Side-chain swaps in a minibinder against a PhnB-like protein

The target is a PhnB-like domain-containing protein from the pseudomallei group.

Target sequence: MAIQKITPFLWYSTQAEEAAAFYAGVFPDSRVARVTAVPGTGSTKLVEFVLFGQPFFAMSHPRTESFNHAISFLVSCRDQAELDRYWSALLEGGGSPDDCGWLRDRFGVSWQIVPDDLIAMMADPDPVKAARVAGAMMSMRKFDVAALRAAYAGAAG

Starting binder sequence: GEKEVERLIKRIARRFKRSGIPPDVIAAIVEFMRKLAKFVMRRGKRNGESEEEAVRRIKRYLNEVAPAMLENPNAVGEFLLRLIFFFGSQ

This is the structural model for those sequences.
């Protein structure tokens, strides 16, 4: 893999390899690239994986720290079919859905599964359009793409 | 509780009207504030928060936000973004 200036590095208590394989099965252009035993650590392995062409590292260490909502991975989806696919897949095996496109997977990692134009809709300089989109998303867990885009465009009788 | 929040929302709407903000913009912001209040109450209840605690948080946010919107109309969209992403992360 090419050297990256910044590489996301996910630390798990026990399941780094399982987690990497799980994510690689969810997203296209994704794979576990290499698993390397770390000398002097017993069974610890450095897991190198790629999601959507982005390199990641993962490692397991018996730590008391858990993932929290301070860090998340935002996935931009073209349409409802893509959004539904990633939402359902990431929740498999014990994940937890939350409001406004958030979910936590079974390993505790936080994800935001969103339409690819959501941020642009909410940043619209027309405060009426921005307010309508914001209001619509507050009633959703998994986003309804058509409903968000309709709220942005305004009520059409 | 909800009555107290509704009184605050109406007071904010009157301030916007006196400041010359167009009626359709006021209506949209009022509807958003009502939805935000319901959202905060629902999440608070789900997390074991008392109604009184949730009302205090709603009032704090609305009182901090309303003056900023009056001073800078471009801040409305940016502020709404912060509220939604911030509350979604809780």
């Amino acid at each position: 893999m090419a050297i990256q200036k910044i590489t996301p590095f996910l630390w798990y208590s026990t399941q780094a390899e399982e987690a990497a394989a799980f994510y690689a099965g969810v997203f296209p252009d994704s794979r576990v690239a290499r698993v390397t035993a770390v000398p002097g650590t017993g069974s610890t392995k450095l897991v190198e994986f790629v999601l959507f062409g982005q390199p990641f590292f993962a490692m397991s260490h018996p730590r008391t720290e858990s993932f929290n909502h301070a860090i998340s991975f935002l996935v931009s989806c073209r349409d409802q079919a893509e959004l539904d696919r990633y939402w359902s897949a990431l929740l498999e095996g014990g994940g937890s859905p939350d409001d406004c496109g958030w979910l936590r997977d079974r390993f505790g990692v936080s994800w935001q599964i969103v339409p690819d134009d959501l941020i642009a809709m909410m940043a619209d300089p027309d405060p009426v359009k921005a307010a309508r989109v914001a209001g619509a998303m507050m009633s959703m867990r998994k986003f309804d793409v058509a409903a968000l885009r309709a709220a942005y465009a305004g009520a059409a009788g | 509780g909800e009555k107290e929040v509704e009184r605050l929302i109406k007071r904010i709407a009157r301030r916007f009207k006196r400041s010359g903000i167009p009626p359709d913009v006021i209506a949209a912001i009022v509807e958003f504030m009502r939805k935000l209040a319901k959202f905060v109450m629902r999440r608070g209840k789900r997390n074991g928060e008392s109604e009184e605690e949730a009302v205090r948080r709603i009032k704090r946010y609305l009182n901090e936000v309303a003056p900023a919107m009056l001073e800078n109309p471009n801040a409305v969209g940016e502020f709404l973004l912060r509220l939604i992403f911030f509350f979604g992360s809780q």

All structures and binding effects here are computed, not measured, and may be mistaken.

What do K35Y and G88V do to the starting binder? They are predicted to weaken binding, so the start remains the running best, on which the next mutant is built. Y35 meets the target's G135 as lysine did, while V88 rests against target C100 and W102, which glycine only grazed. These contacts don't explain the loss.

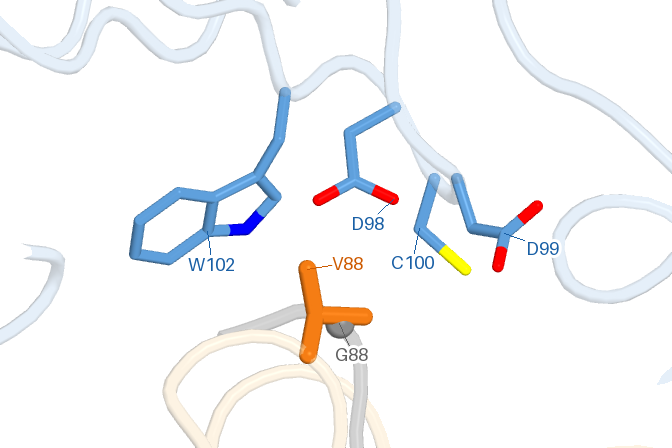
G88V beside target D98, D99, C100 and W102, with the old side chain gray, the new one orange and target residues blue. Throughout, dashed lines are the polar contacts of just the one model drawn; the text follows the consensus of the predictions, so the two can differ.

How does a mutant with V25M, A28K, L36I and I84V fare? Predicted binding is far weaker. The original residues cover target P127 and V128 and a nonpolar patch around M138. The mutant cannot be placed reliably on the target, so no single swap can be blamed.

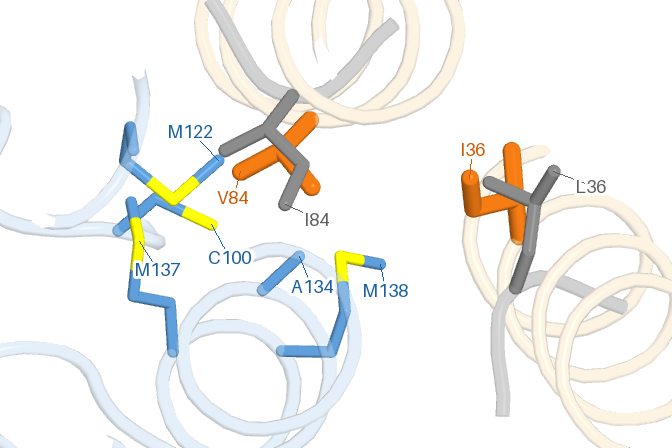
I84V and L36I with target C100, M122, A134, M137 and M138.

What if two glycines grow, through G77I and G88L? Predicted binding is about unchanged, and neither swap is kept. Both glycines had only glancing contacts. I77 now lies against target A123 and A130, while L88 meets target D99, C100 and W102 and hydrogen-bonds through its backbone to H69. More contact evidently need not help.

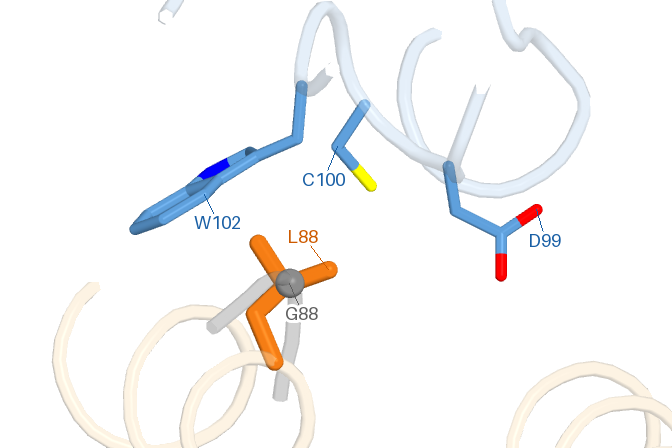
G88L with target D99, C100 and W102.

What comes of F32Y, R42Q, I84A and F85V? Together they are predicted to weaken binding. Q42 loses arginine's salt bridge to target D99 and its hydrogen bond to the M138 backbone. A84 keeps target M137 but no longer reaches C100, A134 or M138. Either loss could matter, whereas Y32 keeps its partners and position 85 stays marginal.

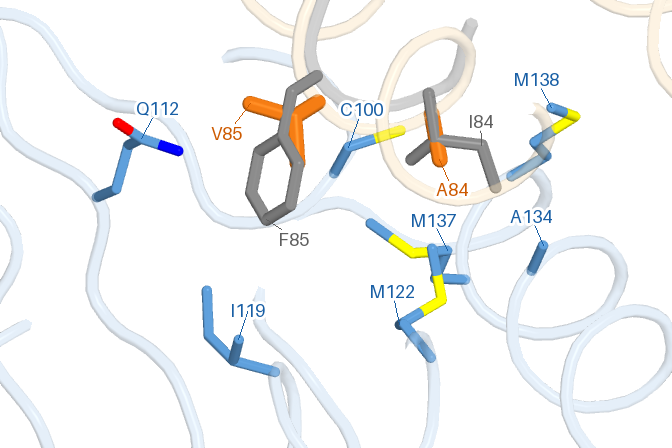
I84A and F85V with target residues including C100, Q112, M137 and M138.

And F39Y, R42I, S89E and Q90K? This mutant is expected to bind more weakly. Y39 hydrogen-bonds to target D99 but leaves C100 and M138. Binder positions 42 and 89 lose their steady contacts, and 90 still has none. One new hydrogen bond probably cannot repay the lost packing and salt bridge.

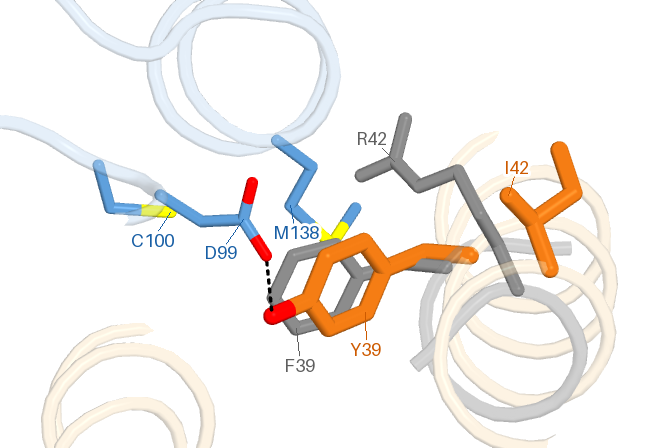
F39Y and R42I with target D99, C100 and M138.

What happens with G88A and S89G? They are predicted to strengthen binding, and both enter the running best. At the end of the binder's fourth helix, A88 settles on target C100, while G89 eases off target H69 and W102. Binder L81 also gains target M137. The helix may seat better, though the two swaps' effects cannot be separated.

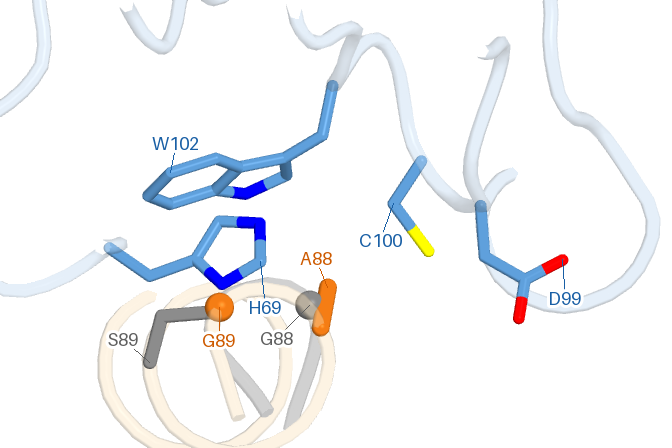
G88A and S89G with target H69, D99, C100 and W102.

Where do I29Q and E78M lead? Predicted binding strengthens, and both are carried forward. Neither old residue made much contact. Q29 now hydrogen-bonds to the backbone of target P127, and M78 lies against target M122 and A123, a nonpolar surface that plausibly suits methionine better than glutamate. Binder M69 also reaches P127, although L80 and I84 shed some packing.

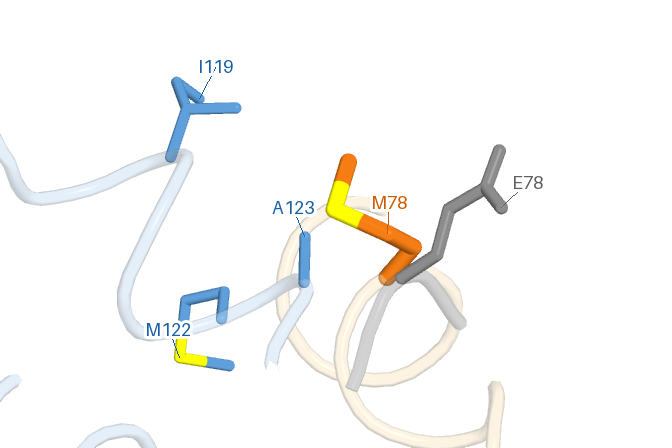
E78M with target I119, M122 and A123.

Do R46E and N74R make a difference? Predicted binding stays about level, so the running best stands. E46 gives up salt bridges to target D98 and D99, but also removes a positive charge near target R141, which may compensate. R74 touches target P125, as asparagine did.

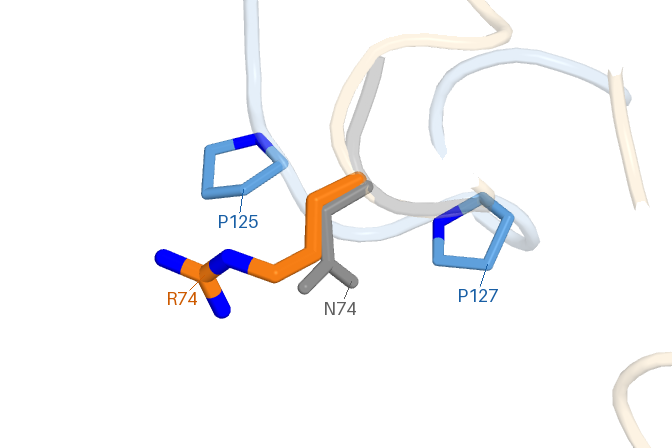
N74R with target P125 and P127.

What about L80F and L81E? They are predicted to weaken binding greatly. F80 adds target A131 to A134, while E81 keeps target M122 but loses M137. Binder Q29 and M69 also let go of target P127. A carboxylate among methionines is a likely cost, though the bulkier ring may contribute.

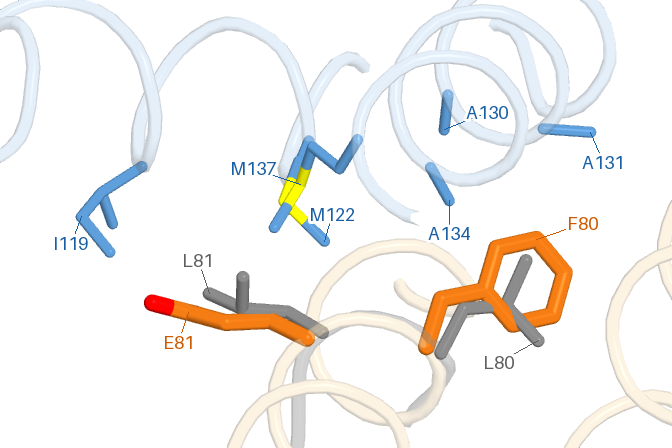
L80F and L81E with target residues including M122, A131, A134 and M137.

How do F32I and M78R turn out? Modelled binding weakens. I32 keeps target A134 and M138 and adds A131. R78 hydrogen-bonds to the backbones of target M122 and A123 but stops packing against M122. Losing the aromatic ring, or bringing charge to a nonpolar surface, may outweigh the new contacts.

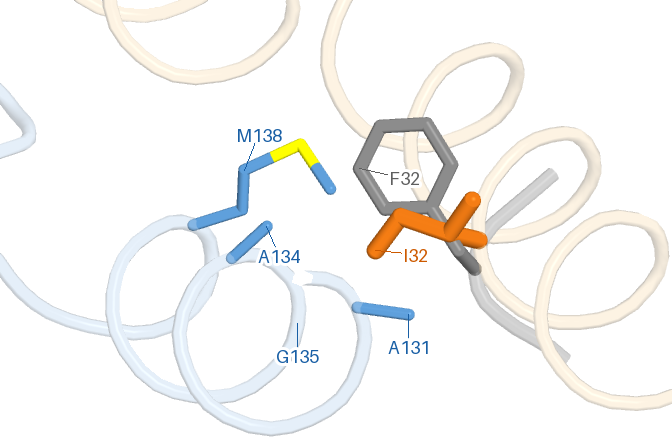
F32I with target A131, A134, G135 and M138.

What follows from Q29V, F39W, V76L and L81F? The set is predicted to weaken binding. W39 adds a hydrogen bond to target D99, but binder R42 loses its salt bridge there. V29 loses the hydrogen bond to target P127, which L76 still touches, and F81 trades target M137 for I119. The lost polar links may be responsible.

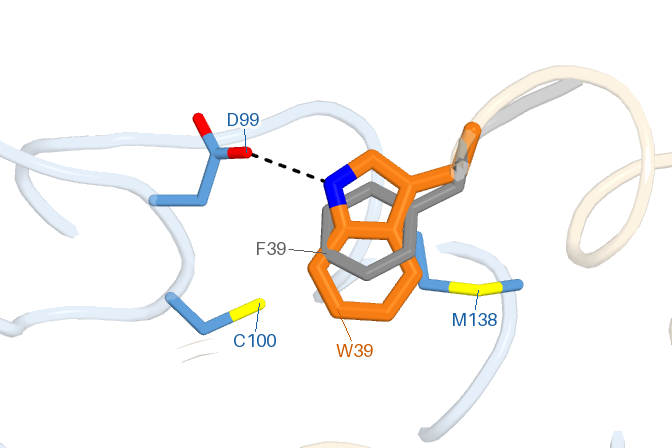
F39W with target D99, C100 and M138.

Suppose the swaps are A28I, F32L, R42P and I84Q? Computed binding is much weaker. The old residues engaged target V128, A134, M138, C100 and D99, and no dependable arrangement emerges for the new ones. Proline may disrupt the binder's second helix, and glutamine may be too polar for isoleucine's site.

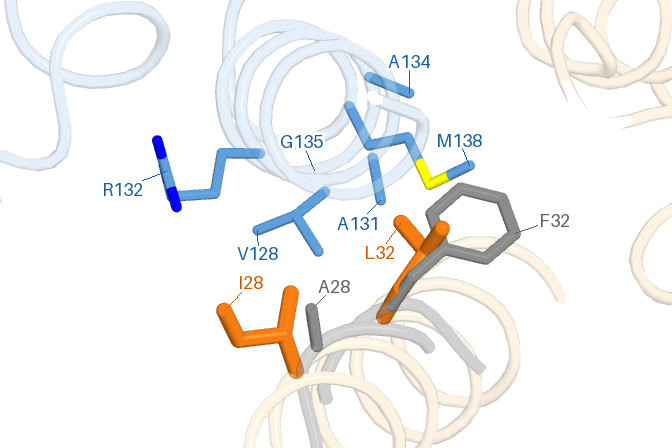
F32L and A28I with target residues including V128, A134 and M138.

What is the effect of M78F, L81V, I84Y and G89L? They are predicted to weaken binding sharply. Y84 only skims target D99 and C100, where isoleucine nestled among C100, A134 and M138. F78 hardly reaches target M122, V81 loses M137, and L89 touches target H69 without the backbone hydrogen bond glycine had come to make. The rings may not fit.

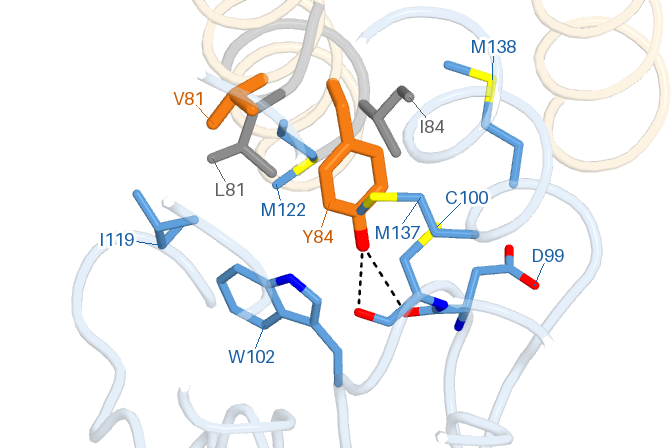
I84Y and L81V with target residues including C100, M122, M137 and M138.

How does the binder respond to R46Q and G77Y? Predicted binding weakens greatly. Q46 loses the salt bridges to target D98 and D99. Y77 presses on target M122 and A123, while binder Q29, M69 and V76 all lose target P127. Since the R46E mutant tolerated losing those bridges, tyrosine wedging the surfaces apart seems the likelier cause.

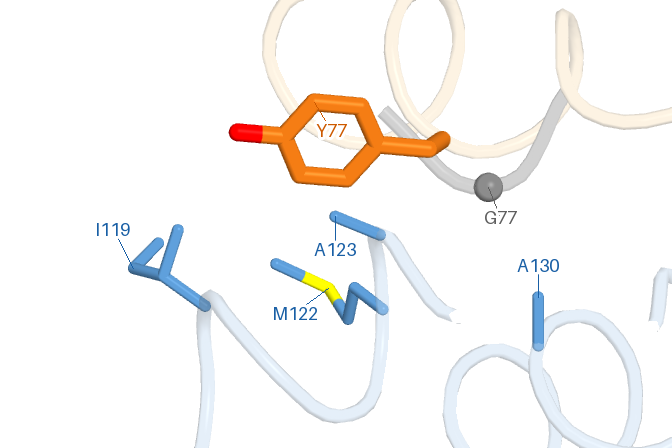
G77Y with target I119, M122, A123 and A130.

What of Q29L, R46Y, N74D and L80V? This mutant is expected to bind far more weakly. L29 forfeits the hydrogen bond to target P127, Y46 loses the salt bridges, and the shorter V80 only brushes target A134. D74 stays on target P125. Losses spread across the interface probably add up.

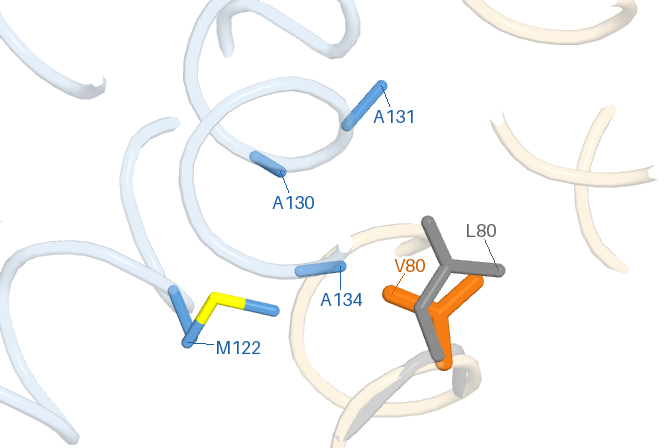
L80V with target M122, A130, A131 and A134.

What do E31D, Y61E, P67D and N74R bring? They are predicted to strengthen binding, and all four join the running best. The first three positions have no lasting target contact before or after, and R74 stays on target P125. Binder F32 gains target A131 and L80 gains A130, while R42 loses its hydrogen bond to target M138. The benefit may be indirect, as the swapped residues' own contacts don't explain it.

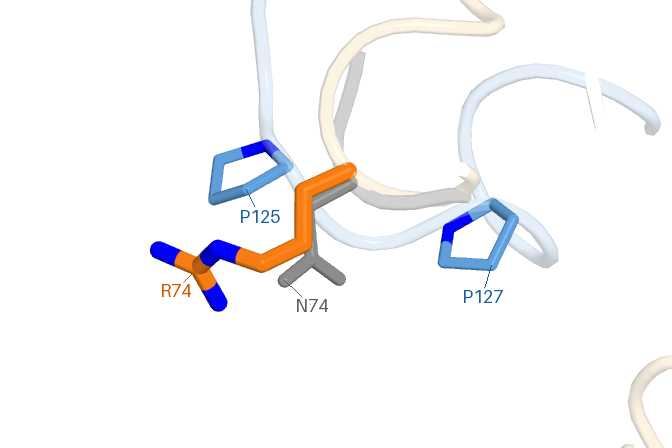
N74R beside target P125 and P127.

How do R43K and F85Y compare? They are predicted to weaken binding. K43 keeps the salt bridges to target D98 and D99, but binder R42 trades its bridge for a hydrogen bond to target M138. F85 by now touches target L118 and M137 and makes a backbone hydrogen bond to W102, whereas Y85 retains only M137. Its hydroxyl may suit this nonpolar site poorly.

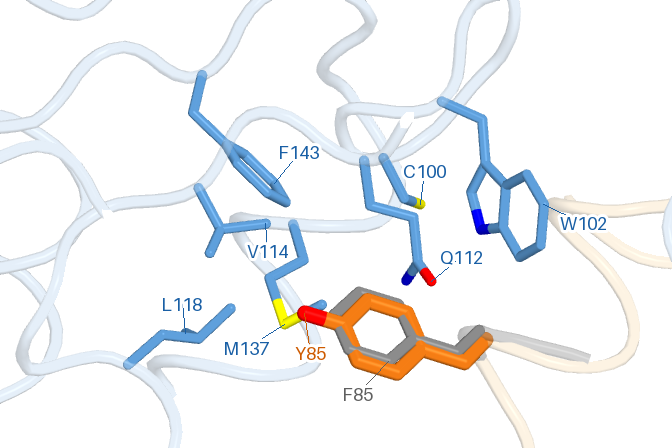
F85Y with target residues including W102, L118 and M137.

What results from V25Y, Q29V, R74V and M78W? Predicted binding weakens. Y25 and V74 keep their predecessors' partners, but V29 loses the hydrogen bond to target P127. W78 holds target I119 and A123 while losing both packing and a backbone hydrogen bond with M122. Either loss could account for the decline.

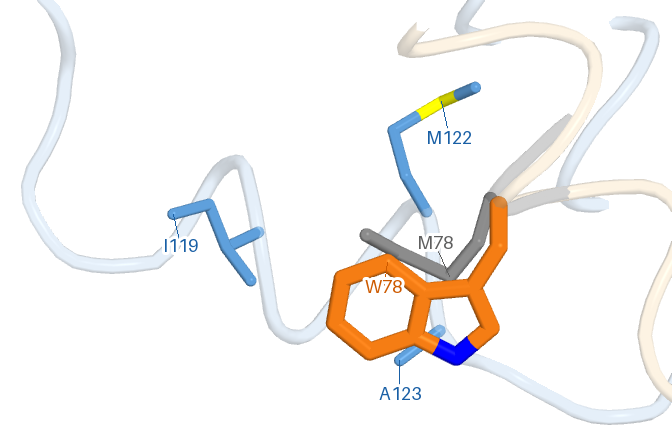
M78W with target I119, M122 and A123.

The best design overall carries G88A, S89G, I29Q, E78M, E31D, Y61E, P67D and N74R, and is predicted to bind far more strongly than the start.

Final binder sequence: GEKEVERLIKRIARRFKRSGIPPDVIAAQVDFMRKLAKFVMRRGKRNGESEEEAVRRIKRELNEVADAMLENPRAVGMFLLRLIFFFAGQ

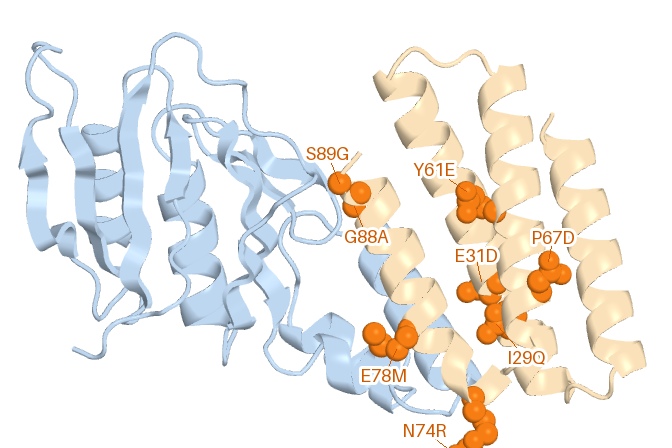
The final complex, with the target pale blue, the binder pale orange and side chains that differ from the start as orange spheres.

So what does this target want from a binder? The predictions favor a nonpolar face built mainly from two helices. Binder F32, L36, F39 and I84 cover the patch formed by target C100, A134 and M138, while M78, L80, L81 and F85 cover the surface around target M122, A130 and M137. At the edges, they favor glutamine at 29 for the target's P127 backbone, arginines at 42 and 43 facing target D98 and D99, and small residues at 88 and 89. Binder R46 appears more negotiable.

The predictions argue against replacing binder Q29, R42 or I84, putting charge at 78 or 81, or adding large rings at 77 or 78. Because every mutant combined several swaps, these preferences for single positions remain inferences.